# Mutating a nanobody against a Sorangium cellulosum plasmid stabilization protein

The target is a plasmid stabilization protein from Sorangium cellulosum, or possibly one domain of it.

Target sequence: MKWTVDWTPTAIDSFQRIPWRDAERVAAAVYRLADTGEGALYVMPSDPTVMARLRIGSYRVRLTRDVRERVLRIWWVYRV

Starting nanobody: QVQLVESGGGLVQAGGSLKVSCAASGRFSSLYAMAWFRQAPGKEREFVSGISLVGRTEYADSVKGRFTISRDNTKNTVSLQMDSLKPEDTAVYYCAASQGLLSLLSPPDGYDYWGQGTQVTVSS

The two are predicted to dock like this:
């Protein structure tokens, strides 16, 4: 089932602050999650916002899933 | 569902400068790739420049060093600054965009959305 990716302004800003090759790799993982459901996705069971975290190597993407509209909303990326 | 609207075209003398802009509107306006193509009479549409959401840029060899693409993600606007213009730059300039992941150098049919075009005319 295919989802639409929606990048918040904060997400775009955070992506532009990391090396572009890393940003491309992380973005590809986001679109793979949206297209196929594949990815190292973690959702806190008790989180009332249903905030999820996608892991790509040393990077984490914080996102929410709007099931009604089938939208993956990307909030920001960070390195651990 | 996404509309692209170009602006800024016009007539300019050779050696001059012009800036064209493209604004995206619609439900899903956060587009991964945005690009400029151009088409002169009797010729095929050709890639000019593109920019991705993550900041990667590409330029056709014929415009490198003269054109600069930029993107304002807060307004979903892409602009093309065209300096040192030549008569051979005369064309209709089209804004194109992809909602999903796309290589900037993809053929025109890889881009999901297209604007109506804006005329740029460079007189000698």
């Amino acid at each position: 089932m295919k989802w639409t990716v929606d990048w918040t302004p904060t997400a775009i800003d955070s992506f532009q602050r990391i090396p572009w090759r890393d940003a491309e790799r992380v973005a590809a993982a986001v679109y793979r999650l949206a297209d196929t459901g594949e990815g190292a996705l973690y959702v806190m069971p008790s989180d009332p916002t249903v905030m999820a975290r996608l892991r790509i190597g040393s990077y984490r993407v914080r996102l929410t899933r709007d099931v009604r509209e089938r939208v993956l909303r990307i909030w920001w990326v960070y390195r651990v | 569902q996404v509309q692209l609207v170009e602006s800024g075209g016009g007539l300019v003398q050779a050696g001059g400068s012009l800036k064209v802009s493209c604004a995206a509107s619609g439900r899903f306006s956060s587009l991964y790739a945005m690009a400029w193509f151009r088409q002169a009479p009797g010729k095929e549409r050709e890639f000019v420049s593109g920019i991705s959401l993550v900041g990667r840029t590409e330029y056709a060899d014929s415009v490198k060093g003269r054109f600069t693409i930029s993107r304002d993600n807060t307004k979903n606007t892409v602009s093309l600054q065209m300096d040192s213009l030549k008569p051979e730059d005369t064309a209709v300039y089209y804004c194109a965009a992809s909602q999903g992941l796309l290589s900037l150098l993809s053929p025109p049919d890889g881009y999901d959305y297209w604007g109506q075009g804006t005329q740029v005319t460079v007189s000698s």

The site spans a target strand, T4 to W7, and a helical surface bearing I12, F15, W20, E24 and Y31. Numbering is sequential along each chain and follows no antibody scheme. Every structure and outcome here comes from computational prediction, with nothing measured.

At the start, binder S30 in CDR1 hydrogen-bonds to the strand, and binder Y32 rests on target Y31. In CDR2, L53 and V54 cover the target's hydrophobic W7, I12, F15 and A23, while binder R56 forms a salt bridge with target E24. CDR3 places L101 against target A28 and Y31.

## 1. L53W/V54T/G55A

The predicted effect of L53W/V54T/G55A is strongly negative. The variant cannot be placed reliably on the target, so its contacts are unknown. A bulky tryptophan or polar threonine may fit the hydrophobic patch poorly, or CDR2 may need its flexible glycine. The starting design stays.

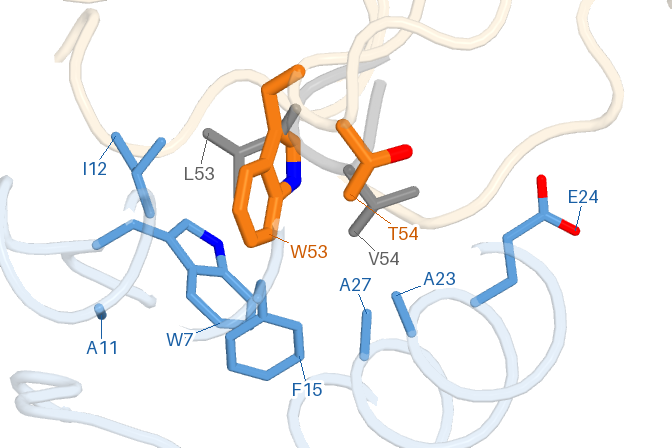
L53W and V54T near target W7, I12, F15 and A23, with old side chains gray, new ones orange and target residues blue. The close-ups each come from a single predicted structure, whose polar contacts are dashed; the discussion ignores those that don't recur across predictions.

## 2. Y32T

Y32T alone has a large negative predicted effect. The tyrosine lies against target Y31, and with threonine no dependable complex emerges. The short side chain probably cannot replace that aromatic contact.

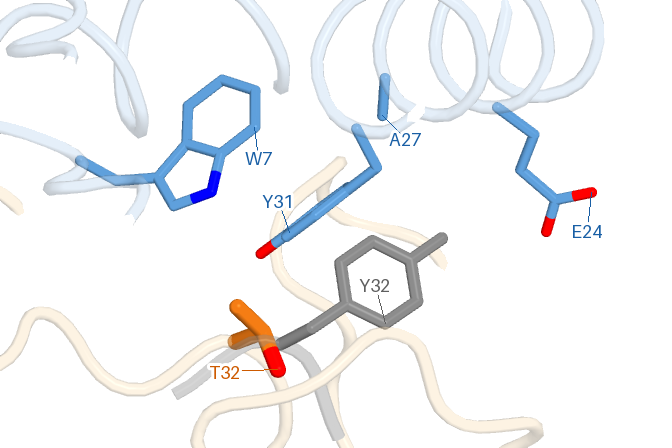
Y32T beside target A27 and Y31.

## 3. F28G/Y32K

For F28G/Y32K, the predicted effect is strongly negative. CDR1 gives up the rings that meet target V71 and Y31, and the binding geometry becomes uncertain. Losing binder Y32 could be enough, judging by variant 2, so the cost of F28G is unknown.

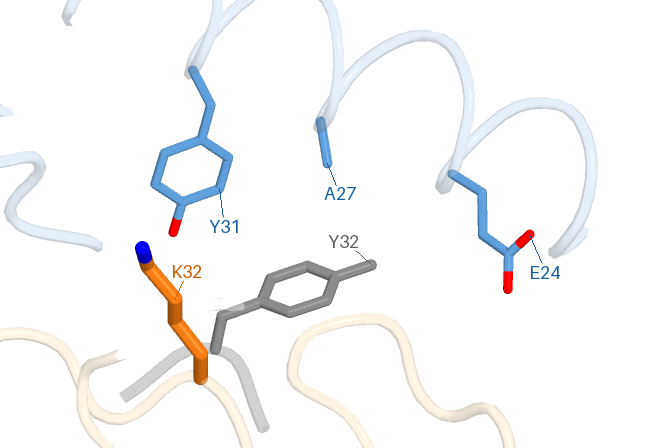
Y32K with target E24, A27 and Y31.

## 4. R56L/L101I

R56L/L101I is strongly negative in its predicted effect, and yields no trustworthy arrangement. Binder R56 lies on target W20 and pairs with E24, a salt bridge that leucine cannot make. Isoleucine also changes the shape presented to target A28 and Y31. The lost charge is a plausible cause, but is not isolated.

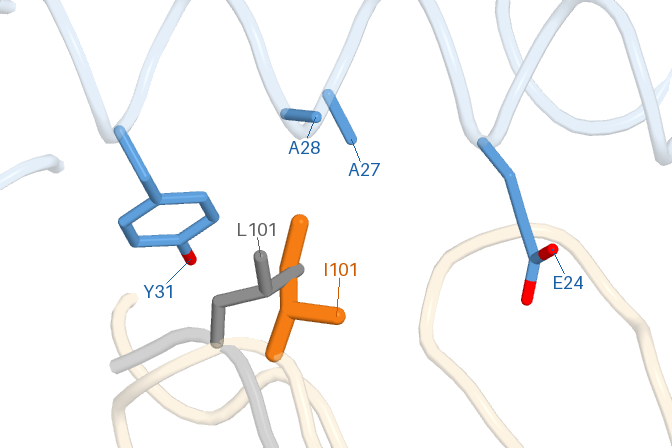
L101I near target A28 and Y31.

## 5. V54F/L102P

The predicted effect of V54F/L102P is positive, making it the best design so far. Where valine meets target F15 and A23, phenylalanine reaches W7, I12, F15 and A27, and its backbone hydrogen-bonds to target Q16. Binder S30 loses its strand contacts, and S29 takes over the bond to target D6.

Fuller coverage of the hydrophobic patch may explain the gain. Neither residue at binder position 102 makes lasting contact, although proline could help by stiffening CDR3.

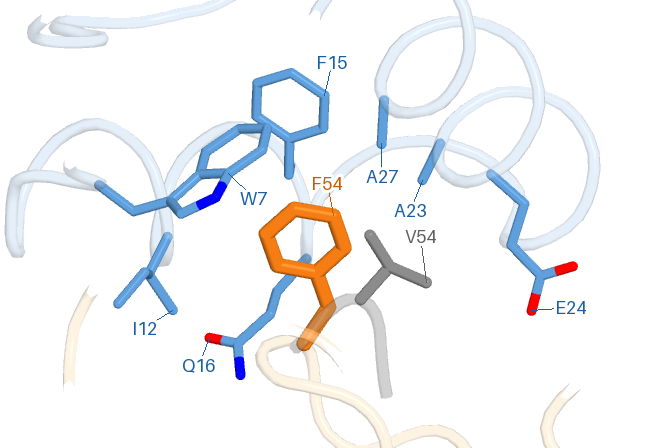
V54F among target W7, I12, F15, Q16 and A27.

## 6. G55V/G100R/L101Y

Adding G55V/G100R/L101Y has a negative predicted effect, and the mutations are dropped. Binder Y101 keeps leucine's contacts with target A28 and Y31, adds E24 and A27, and hydrogen-bonds to the E24 backbone. Binder R27 gains a salt bridge with target E69, while positions 55 and 100 still only graze the target. These richer contacts do not explain the decline.

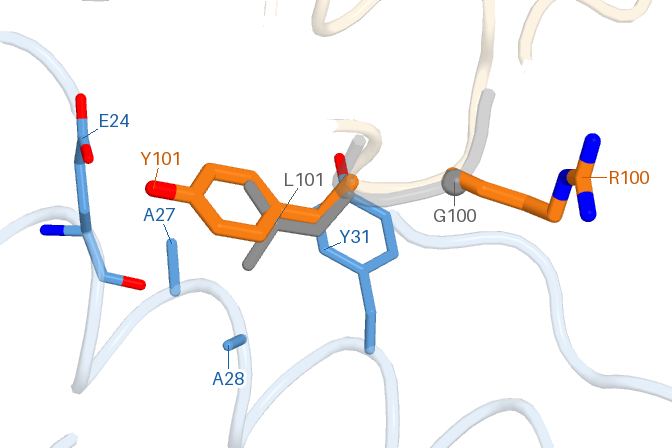
L101Y and G100R with target E24, A27, A28 and Y31.

## 7. Q99T/G100Y

With Q99T/G100Y the predicted effect is positive, and both mutations carry forward. Binder Y100 lies against target Y31, which glycine hardly reaches, and position 99 keeps its backbone hydrogen bond to that residue. Binder S30 bonds to target D6 and the V5 backbone, S29 shifts from target D6 to T4, and binder L101 leaves target A28. The added ring and the renewed strand bonds may both contribute.

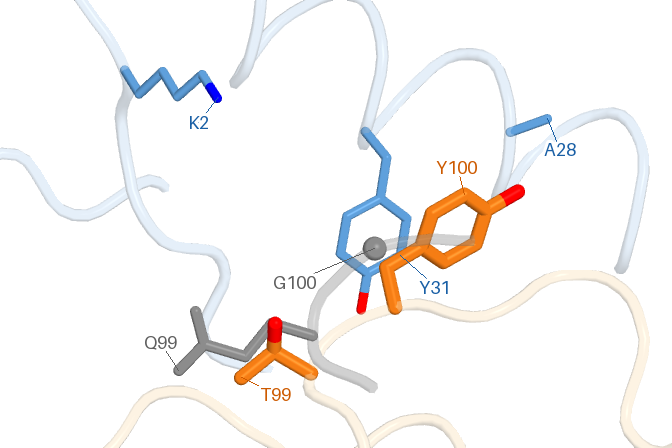
Q99T and G100Y near target K2, A28 and Y31.

## 8. S29G/F54L/L101V

S29G/F54L/L101V has a positive predicted effect and becomes the best design so far. Binder G29 only brushes target T4, where serine sits snugly. Binder L54 retains phenylalanine's contacts except target A27, which binder Y32 picks up. Position 101 has no stable contact before or after, and binder R56 loses some packing against target E24. The contacts offer no clear reason for the gain, though glycine may ease the fit of CDR1 along the strand.

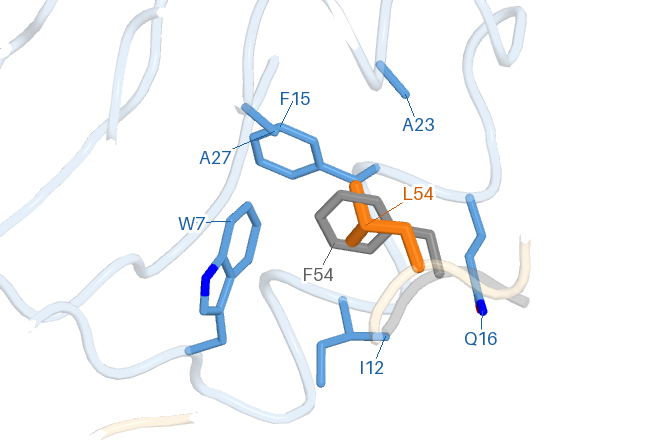
F54L among target W7, I12, F15 and A27.

## 9. Y100R

The predicted effect of Y100R is negative, so tyrosine stays. Arginine trades packing against target A28 and Y31 for a salt bridge with target D35, and brings its charge near the likewise positive target K2. The ion pair apparently does not repay the lost packing and possible repulsion.

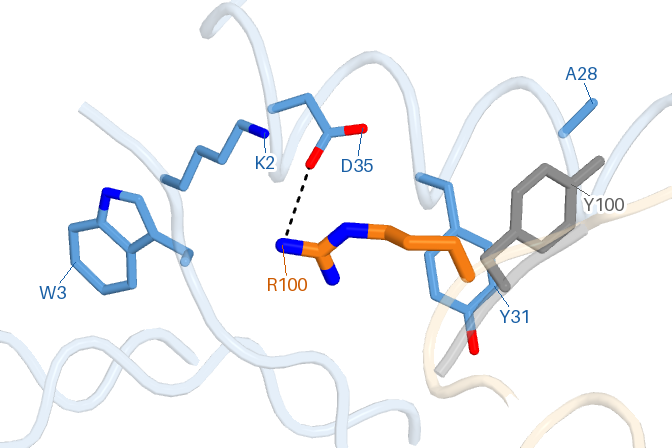
Y100R with target K2, A28, Y31 and D35.

## 10. Y100M

Y100M produces a large negative predicted effect. Methionine only skims target K2 and Y31, whereas tyrosine sits against A28 and Y31. Hydrophobic character alone seems insufficient here, and a flat, rigid ring probably matches the surface better than a flexible chain.

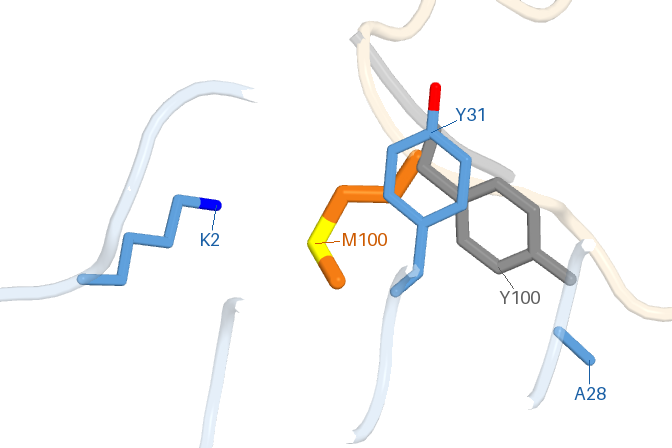
Y100M beside target K2, A28 and Y31.

## 11. L54F

The predicted effect of the reversion L54F is roughly neutral, and leucine is kept. Both side chains contact target W7, I12 and F15 and preserve the backbone bond to Q16. Phenylalanine also reaches target A27, to no evident benefit. This suggests that variant 8 owes its gain more to S29G or L101V than to F54L.

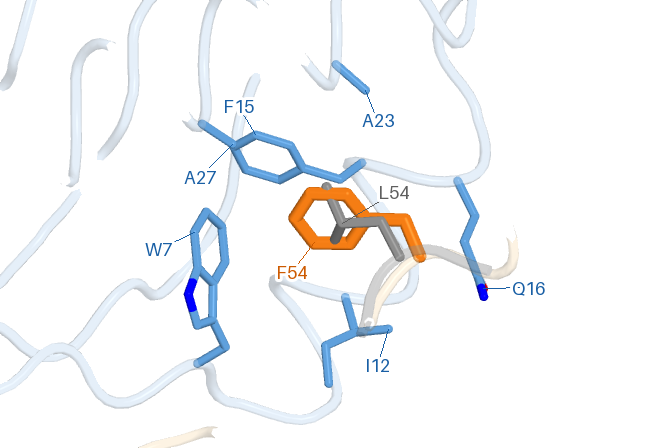
L54F among target W7, I12, F15 and A27.

## 12. G29S/L104D

For G29S/L104D, the predicted effect is large and negative. Binder S29 gains a hydrogen bond to target D6, but binder S30 loses its backbone pairing with target V5. Binder L54 slips from target W7 toward A23, and binder V101 replaces Y100 against target Y31.

Position 104 makes no lasting contact in either form. Serine may displace CDR1, or the charged aspartate may disturb CDR3, and the variant cannot separate the two.

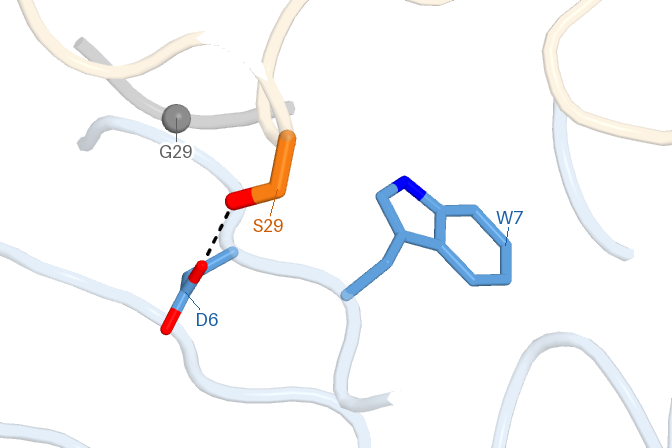
G29S near target D6 and W7, with the old binder superimposed on the new pose.

## 13. T99R

T99R is positive in its predicted effect and joins the best design so far. Threonine scarcely meets target Y31, whereas arginine lies along target K2 and Y31, hydrogen-bonds to the W3 backbone and forms a salt bridge with D35. Binder L54 also gains contact with target A23.

These interactions appear to outweigh the nearby positive charge of target K2. Unlike the arginine in variant 9, this one reaches target D35 while leaving binder Y100 in place.

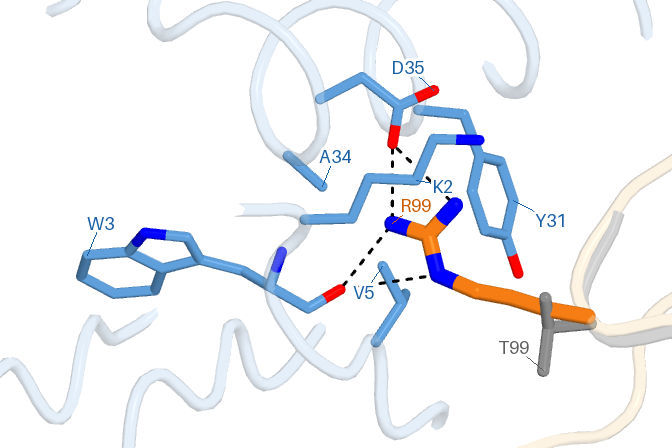
T99R with target K2, W3, Y31 and D35.

## 14. L54S/G55K/Y100L

L54S/G55K/Y100L has a strongly negative predicted effect, with no reliable placement of the binder. A small polar serine replaces the leucine on target W7, F15 and A23, lysine replaces the glycine near target Q16, and the ring on target A28 and Y31 disappears. Weakening two packing regions together is a likely cause.

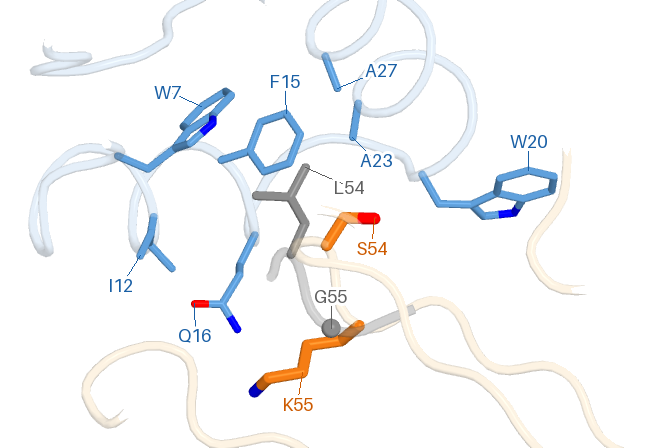
L54S and G55K near target W7, F15, Q16 and A23.

## 15. R99H/Y100N

The predicted effect of R99H/Y100N is strongly negative. Binder H99 makes a backbone hydrogen bond to target Y31 but lacks arginine's links to W3 and D35. Binder N100 still meets target Y31 but misses A28. Elsewhere, binder L54 moves from target A23 to I12, which binder N73 releases. The two shorter side chains probably leave CDR3 poorly anchored.

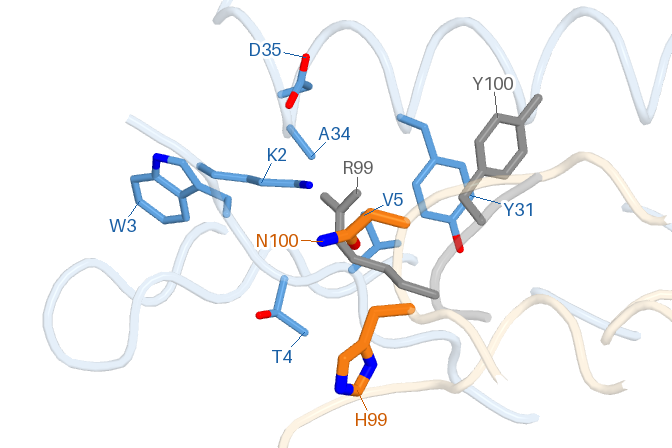
R99H and Y100N with target K2, W3, Y31 and D35.

## 16. L54P/G55S/R99F

L54P/G55S/R99F brings a large negative predicted effect. Proline touches target F15, Q16 and A23 but loses W7 and the backbone bond to Q16, consistent with its lack of an amide hydrogen. Binder S55, like glycine, hardly engages the target. Binder F99 only grazes target Y31 and cannot form arginine's polar bonds. The damage may come from either loop or both.

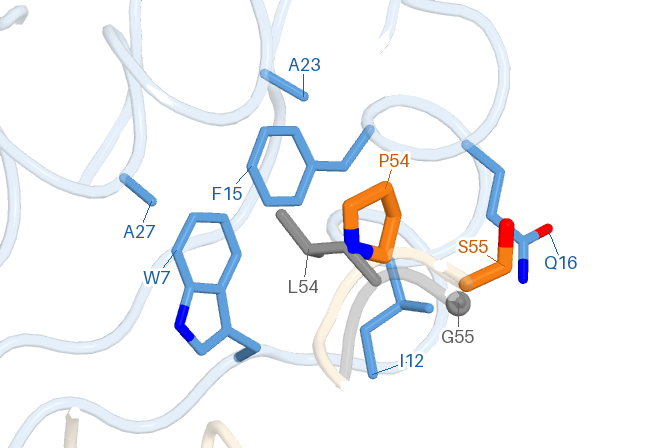
L54P and G55S among target W7, F15, Q16 and A23.

## What this target wants from a binder

The best design overall is variant 13, which carries S29G/V54L/Q99R/G100Y/L101V/L102P relative to the start. It is predicted to be far better than the starting nanobody, and its interface is modelled with confidence.

Final sequence: QVQLVESGGGLVQAGGSLKVSCAASGRFGSLYAMAWFRQAPGKEREFVSGISLLGRTEYADSVKGRFTISRDNTKNTVSLQMDSLKPEDTAVYYCAASRYVPSLLSPPDGYDYWGQGTQVTVSS

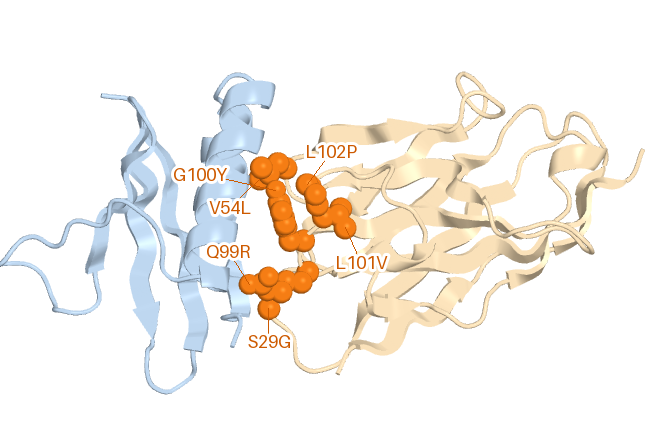
The final complex, with the target pale blue, the binder pale orange and side chains that differ from the start as orange spheres.

The predictions favor tyrosines at binder positions 32 and 100, both against target Y31, and arginine at 99 to reach target D35 and the W3 backbone. Single mutations support each of these choices. At binder position 54, leucine and phenylalanine serve about equally on the hydrophobic patch around target W7 and F15.

With less direct evidence, they favor keeping binder L53 on target W7 and I12, binder R56 on target W20 and E24, and binder S30 paired with the target strand. Glycine remains at 29 and 55, though it is only ever exchanged alongside other mutations.

The predictions disfavor removing either tyrosine ring, and variants with a polar residue or proline at 54 fare badly. An extra salt bridge or hydrogen bond appears to be a poor trade when it costs aromatic packing on target Y31.